The target was an archaeal Zn-ribbon domain-containing OB-fold protein.

Target sequence: MERFFEELGRRRFMVPRCVECGKYIYPPRDFCPFCNSRRTEWVEVEGEGTLYAFTTNPEGLHFAGKTVGIVELKEGFKVFSLINASIDELEVGQPVKLEFTEVDLGGERKIILHSFTPIQK

Starting nanobody, numbered sequentially along the chain: QVKLEESGGGLVQAGGSLRLSCAASGSVLYIQNMGWFRQAPGKEREFVADIDILLNTLYYADSVKGRFTIYRDNYKNTVYLQMNSLKPEDTAVYYCNAEEALTFRDYWGQGTQVTVSS

Predicted starting complex, target first:
């Protein structure tokens, strides 16, 4: 988990991939939840995908009022992420690309998260 | 500020069943997954089962597949672990875990003892 956020801070989206079954592990874990192997390697995600689902993040915590969604990545797995667009601009199935967004967690803590932006063309 | 309260542990004979419960309270809207880990004395904590709530996926350790079932109450922030065909090697303290979406901050319960007698 620590490496995942370190690499995000360097604007790299890295996840473990299981050496045994080849599946991508998201959220990051030191074991494969599909086959229980502990043989994993860190790989960089290309960051191309399609919008599978979206909503406005509800009130109450970090990210209130921001658009969030599920992105299906070209690598074949889904991630829950910030979406860099107003909910009115979005539709299911549209292409999105990876970006990196700094968020304020309150107090004095900021982190960089992955985010996705609709591709225009 | 997520609080987790476990219940349902106890003493049971081998071949018996128990159901564990974990109720989440506080800032629960942003929990991506909830699940169970266990720790026997002198051993490392090990994964048991998990629900990814946002992606709607279930995971089980090989040692419990077919015997344990994890499920969620849709009207409560409560996750259950139905433990059937219990074996003495299932004896451990069982911990509920929750992870926040996006940040993956972990929250842990206090643990509940499960003891399976032969």
């Amino acid at each position: 988990m620590e490496r995942f956020f370190e690499e995000l801070g360097r604007r790299r989206f890295m996840v473990p991939r299981c050496v045994e079954c080849g599946k991508y592990i998201y959220p990051p874990r030191d074991f494969c939840p599909f086959c229980n192997s502990r043989r994993t390697e860190w790989v960089e995600v290309e960051g191309e995908g399609t919008l599978y689902a979206f909503t406005t993040n509800p009130e109450g915590l970090h990210f209130a009022g921001k658009t969030v969604g599920i992105v299906e990545l070209k690598e074949g797995f889904k991630v829950f992420s910030l979406i860099n667009a107003s909910i009115d601009e979005l539709e299911v199935g549209q292409p999105v690309k990876l970006e990196f967004t700094e968020v304020d967690l309150g107090g004095e803590r900021k982190i960089i998260l992955h985010s996705f932006t609709p591709i225009q063309k | 500020q997520v609080k987790l309260e476990e219940s349902g542990g106890g003493l049971v004979q081998a071949g018996g069943s128990l159901r564990l419960s974990c109720a989440a309270s506080g800032s629960v809207l942003y929990i991506q997954n909830m699940g169970w880990f266990r720790q026997a004395p002198g051993k490392e904590r090990e994964f048991v089962a998990d629900i990814d709530i946002l992606l709607n996926t279930l995971y089980y350790a090989d040692s419990v597949k077919g015997r344990f079932t994890i499920y969620r109450d849709n009207y409560k922030n409560t996750v259950y672990l139905q433990m059937n065909s219990l074996k003495p090697e299932d004896t451990a303290v069982y911990y509920c875990n929750a992870e926040e979406a996006l940040t993956f901050r972990d929250y842990w319960g206090q643990g509940t003892q499960v003891t399976v007698s032969s």

All structures and binding outcomes here came from computation, and none was measured.

Step 1. With L102H/T103V in CDR3, the binder was predicted to rank below the starting design, which remained the parent. Binder L102 had packed against target F63, F80, S81 and L82. Histidine kept much of this and hydrogen-bonded to the backbone of target L82 and H114, while binder position 103 traded target F63 for L113. A polar ring may have suited this greasy patch poorly, but either swap could have been responsible.

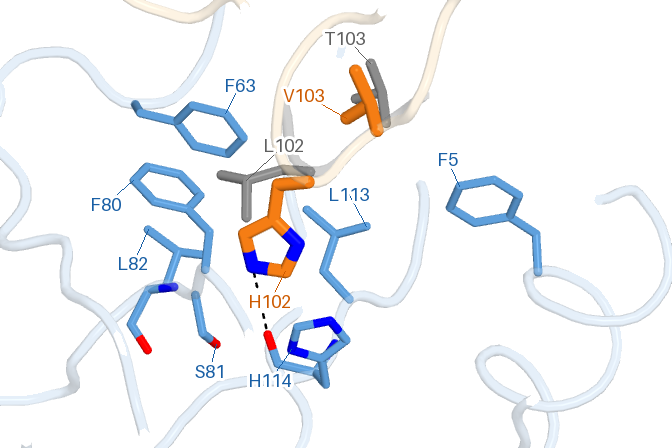
L102H/T103V near target F63, F80, L82 and H114, with old side chains gray, new ones orange and target residues blue. Throughout, dashed lines are the polar contacts of just the one model drawn; the text counts only contacts that most of the models share.

Step 2. T103R lowered the predicted affinity relative to the parent. Arginine reached target L105, packing against it and hydrogen-bonding to its backbone, but gave up threonine's contact with target F63. Both replacements at 103 had lost that contact, suggesting it was worth keeping.

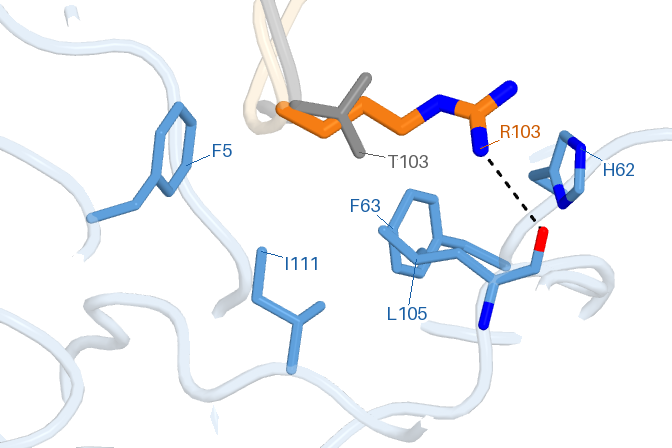
T103R with target F63, L105 and I111.

Step 3. Edited by F104Y in CDR3, the binder was expected to bind less strongly. Tyrosine kept phenylalanine's contacts with target M1, F4, F5, Y26, P27 and P28 and added a hydrogen bond to target Y26, while binder L29 lost target P58. The bond perhaps did not repay the cost of placing a hydroxyl in a largely nonpolar pocket.

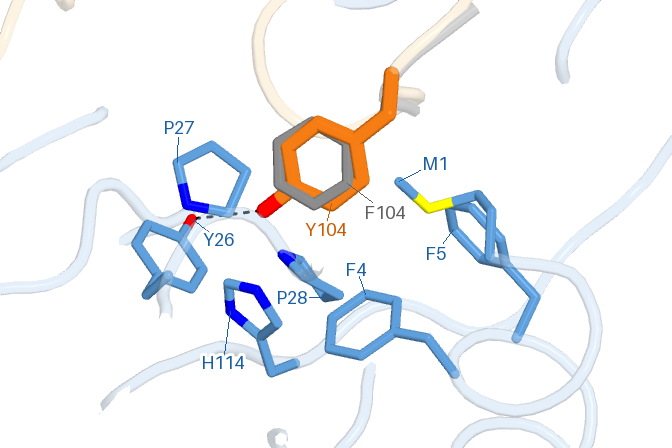
F104Y among target M1, F4, F5, Y26, P27 and P28.

Step 4. Once L54F/E100D was made, the modelled interaction was badly undermined. In the parent, L54 in CDR2 had rested on target F80, and E100 in CDR3 had only grazed target H62. The variant could not be placed reliably on the target, so there were no new contacts to explain the drop.

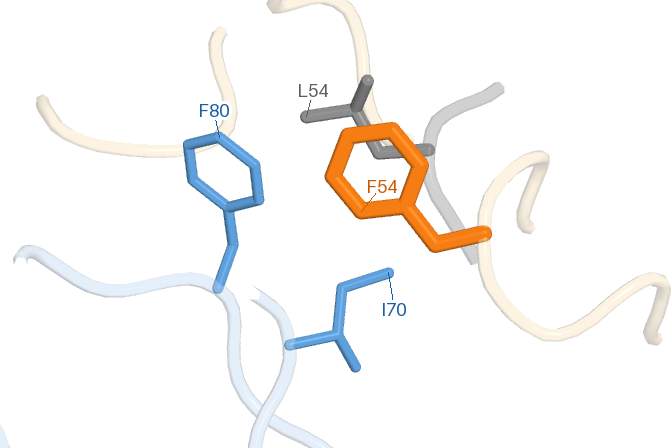
L54F beside target I70 and F80.

Step 5. L29F/T57R made the nanobody a better predicted binder, and this became the parent. In CDR1, L29 had touched target P58, whereas phenylalanine lay against target F63 and F80. In CDR2, T57 had lacked a steady partner, and arginine packed on target F34. Binder Y30 also gained target V68 and lost its hydrogen bond to target N57. Joining the target's aromatic cluster was a plausible source of the gain, though neither swap was tested alone.

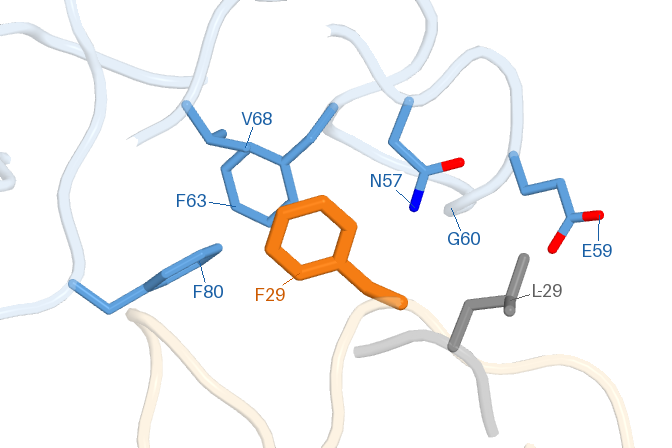
L29F near target N57, F63 and F80, with the old binder laid onto the new pose.

Step 6. With L55E in CDR2, the binder likely ranked below the parent. Leucine had packed on target I70 and K78. Glutamate formed a salt bridge and a backbone hydrogen bond with K78 but left I70. Binder F29 also lost target F63, and framework F47 lost target F31. The charge pair apparently could not make up for the nonpolar packing.

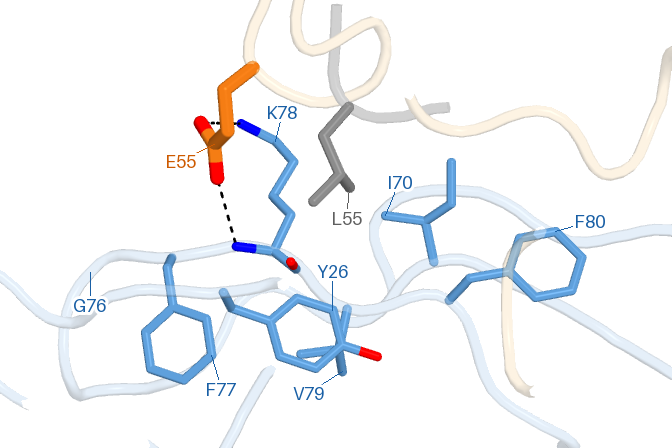
L55E with target I70, K78 and F80.

Step 7. D52N/L54F in CDR2 lowered the computed affinity. Binder position 52 only brushed target P27 before and after, and phenylalanine at 54 met target F80 as leucine had. However, binder F29 came away from target F63 and F80, and binder Q32 from target P27. The larger ring may have displaced CDR1, though the removed charge could also have mattered.

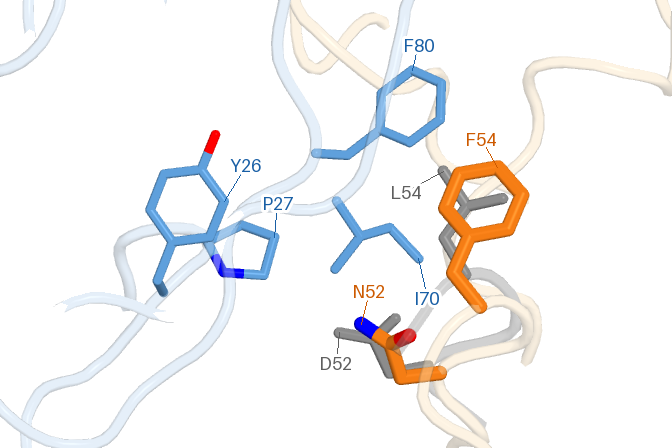
D52N/L54F near target Y26, P27, I70 and F80.

Step 8. Edited by L54I/Y59N, the binder was expected to bind about as strongly as the parent, which was kept. Isoleucine held target F80 and added I70. Binder Y59 in CDR2 had covered target P33 and F34, and the smaller asparagine reached only P33. Either both swaps were tolerated or a gain offset a loss.

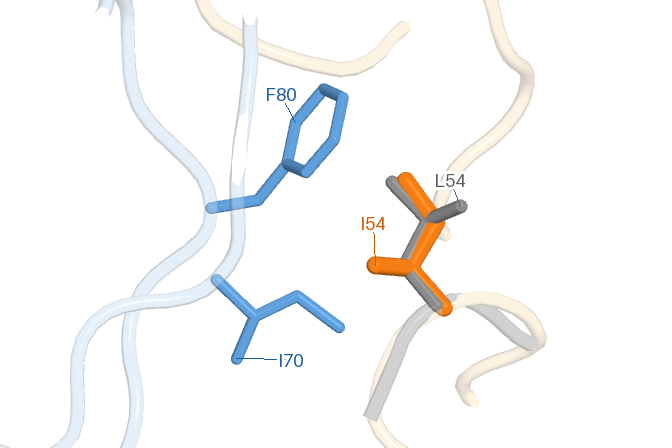
L54I beside target I70 and F80.

Step 9. Once S27M/N33F was made in CDR1, the predicted interaction was weakened. Serine had skimmed target L61, and methionine found no stable partner. Phenylalanine packed on target P27, which asparagine had hardly reached, while binder Y30 lost target V68 and framework D62 lost its backbone hydrogen bond to target N36. Extra hydrophobic bulk at these marginal positions seemed to buy little.

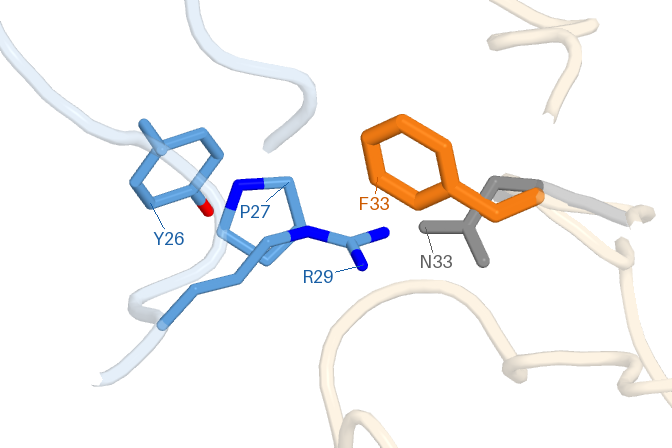
N33F near target Y26, P27 and R29.

Step 10. F104L gave a better predicted binder and was carried forward with L29F/T57R as the new parent. Leucine retained target M1, F4, F5, P27 and P28, dropping only Y26. Taken with the tyrosine result, this suggested that the pocket preferred a somewhat smaller, flexible, nonpolar side chain, although no new contact accounted for the gain.

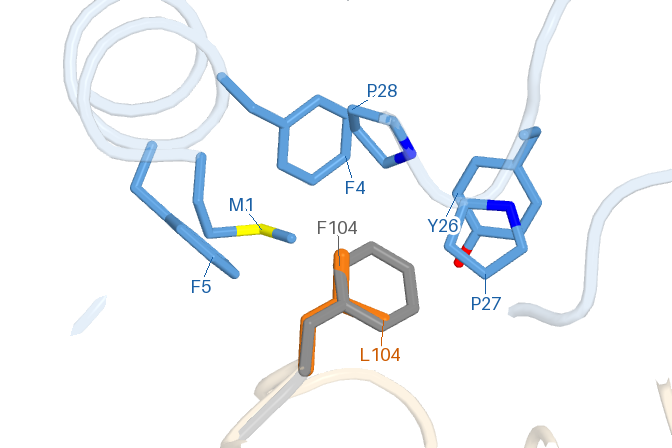
F104L among target M1, F4, F5, Y26, P27 and P28.

Step 11. With L55E on this parent, the binder's predicted rank fell far below it. Glutamate again paired with target K78 and bonded to its backbone, and it touched target F77 instead of I70. Binder F29 lost target F63, Y30 lost target N57, and Q32 lost target P27. As before, the salt bridge came with disturbed CDR1 packing, which may have outweighed it.

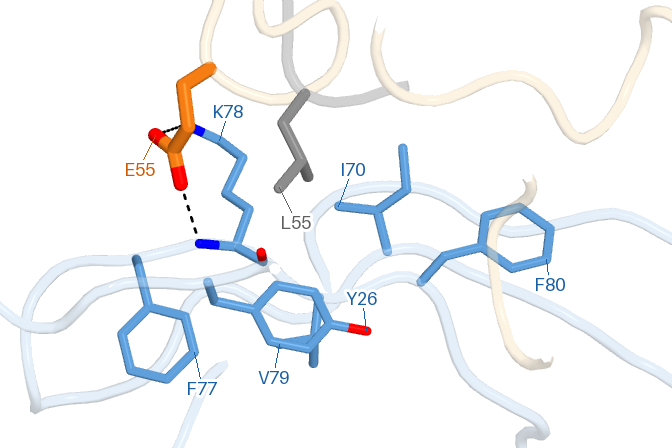
L55E with target I70, F77 and K78.

Step 12. Q32N/L55E sharply lowered the modelled affinity. Asparagine in CDR1 still touched target P27, as glutamine had. Glutamate once more exchanged target I70 for polar bonds to K78, and binder Y30 lost target N57. Since L55E alone had already scored very poorly, this step said little about Q32N.

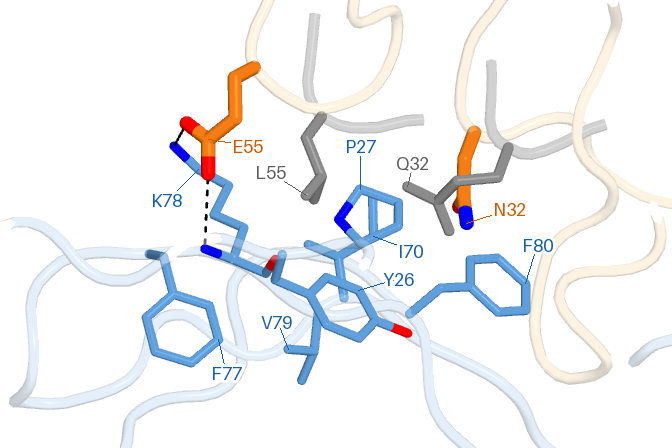
Q32N/L55E near target P27, I70 and K78.

Step 13. Edited by Q32N/L54V, the binder was expected to bind much less strongly. Position 32 stayed on target P27, but valine at 54 touched target I70 in place of F80. Binder L55 lost target I70, and L102 lost target L113. Shortening both side chains may have shifted the loops, but their separate effects could not be read from this pair.

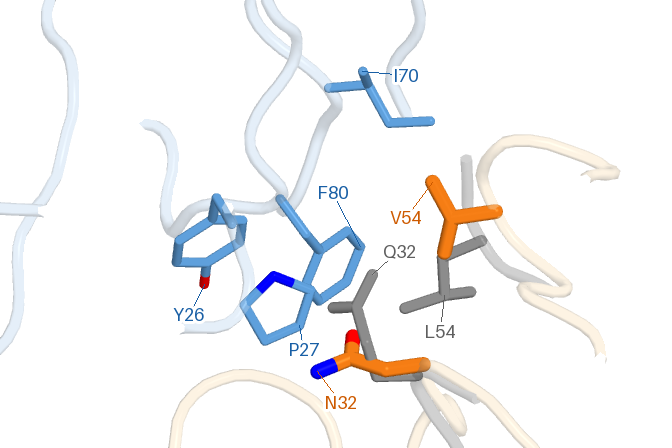
Q32N/L54V near target P27, I70 and F80.

Step 14. Once L54V was made alone, the predicted interaction was roughly preserved, and the parent stayed. Valine kept leucine's contact with target F80 and added I70, much as isoleucine had. The site seemed to accept several aliphatic shapes, which pointed to Q32N, or the combination, as the cause of the previous drop.

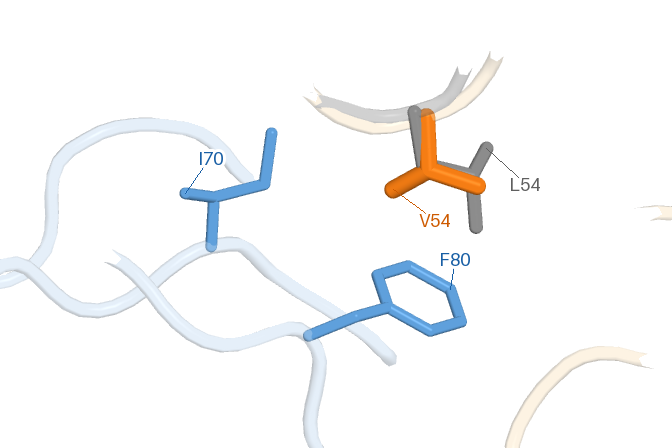
L54V beside target I70 and F80.

Step 15. A101V/L104P in CDR3 made the nanobody a far poorer predicted binder. Valine touched target F80 as alanine had, but proline kept only target F5 from leucine's pocket. Binder F29 also lost target N57, F63 and F80. Proline was probably too short and too restrictive of the backbone, though crowding by valine could not be excluded.

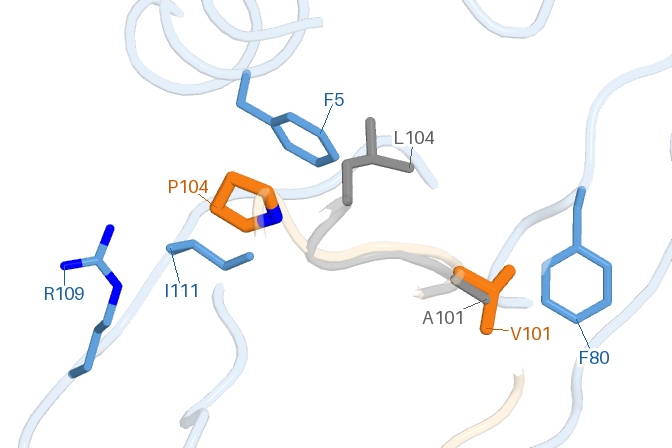
A101V/L104P near target F5, F80, R109 and I111, with the old binder laid onto the new pose.

Step 16. With Q32N alone, the binder likely ranked far below the parent. Asparagine still packed on target P27, and binder R57 gained target F34, but binder L55 lost target I70 and D62 lost its backbone hydrogen bond to target N36. Glutamine's extra methylene may have set the spacing against the target, though the contacts did not fully explain so large a fall.

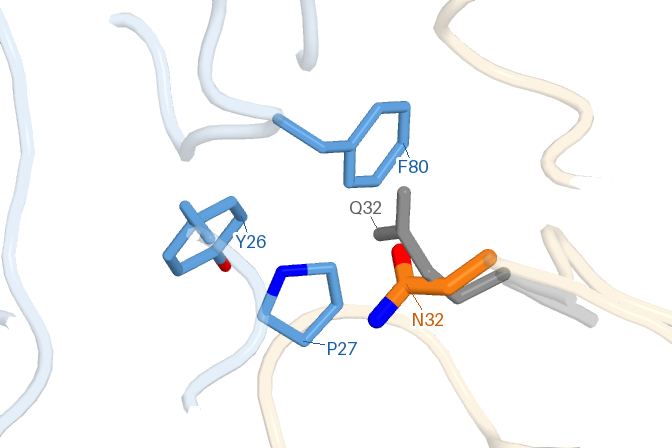
Q32N near target Y26, P27 and F80.

The best design was the parent from step 10, carrying L29F/T57R/F104L. It had a confidently modelled interface and was predicted to bind far better than the start.

Final sequence: QVKLEESGGGLVQAGGSLRLSCAASGSVFYIQNMGWFRQAPGKEREFVADIDILLNRLYYADSVKGRFTIYRDNYKNTVYLQMNSLKPEDTAVYYCNAEEALTLRDYWGQGTQVTVSS

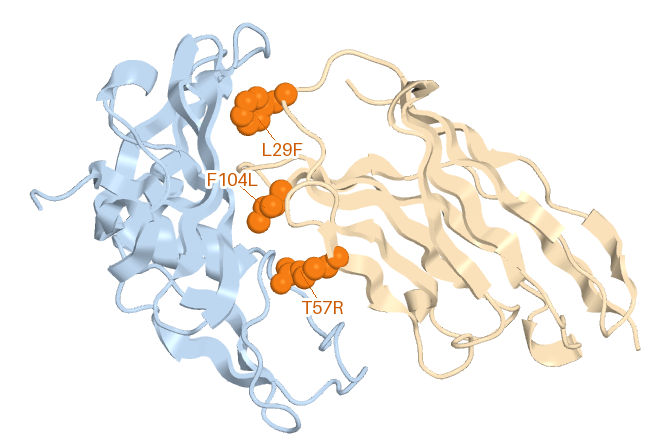
The whole final complex, with the target pale blue, the binder pale orange and side chains that differ from the start as orange spheres.

Overall, the predictions favored well-fitted nonpolar packing on this target. The patch around target F63 and F80 gathered binder F29, Y30, A101, L102 and T103, with the aromatic residue at 29 having arrived together with R57. The pocket of target M1, F4, F5, P27 and P28 preferred leucine at binder 104 to phenylalanine or tyrosine. Binder 54 accepted leucine, valine or, in a paired swap, isoleucine against target F80. Binder 55 favored leucine across target I70 and K78, and binder 32 favored glutamine against target P27. The salt bridge from binder D50 to target R29 and the packing of binder F47 on target F31 persisted in the final design but were never tested directly.

The predictions argued against glutamate at binder 55, asparagine at 32, arginine at 103 and tyrosine at 104. Phenylalanine at 54, histidine at 102 and proline at 104 were also disfavored, though only as parts of paired swaps. A new hydrogen bond or salt bridge was generally a poor trade when existing packing was lost with it.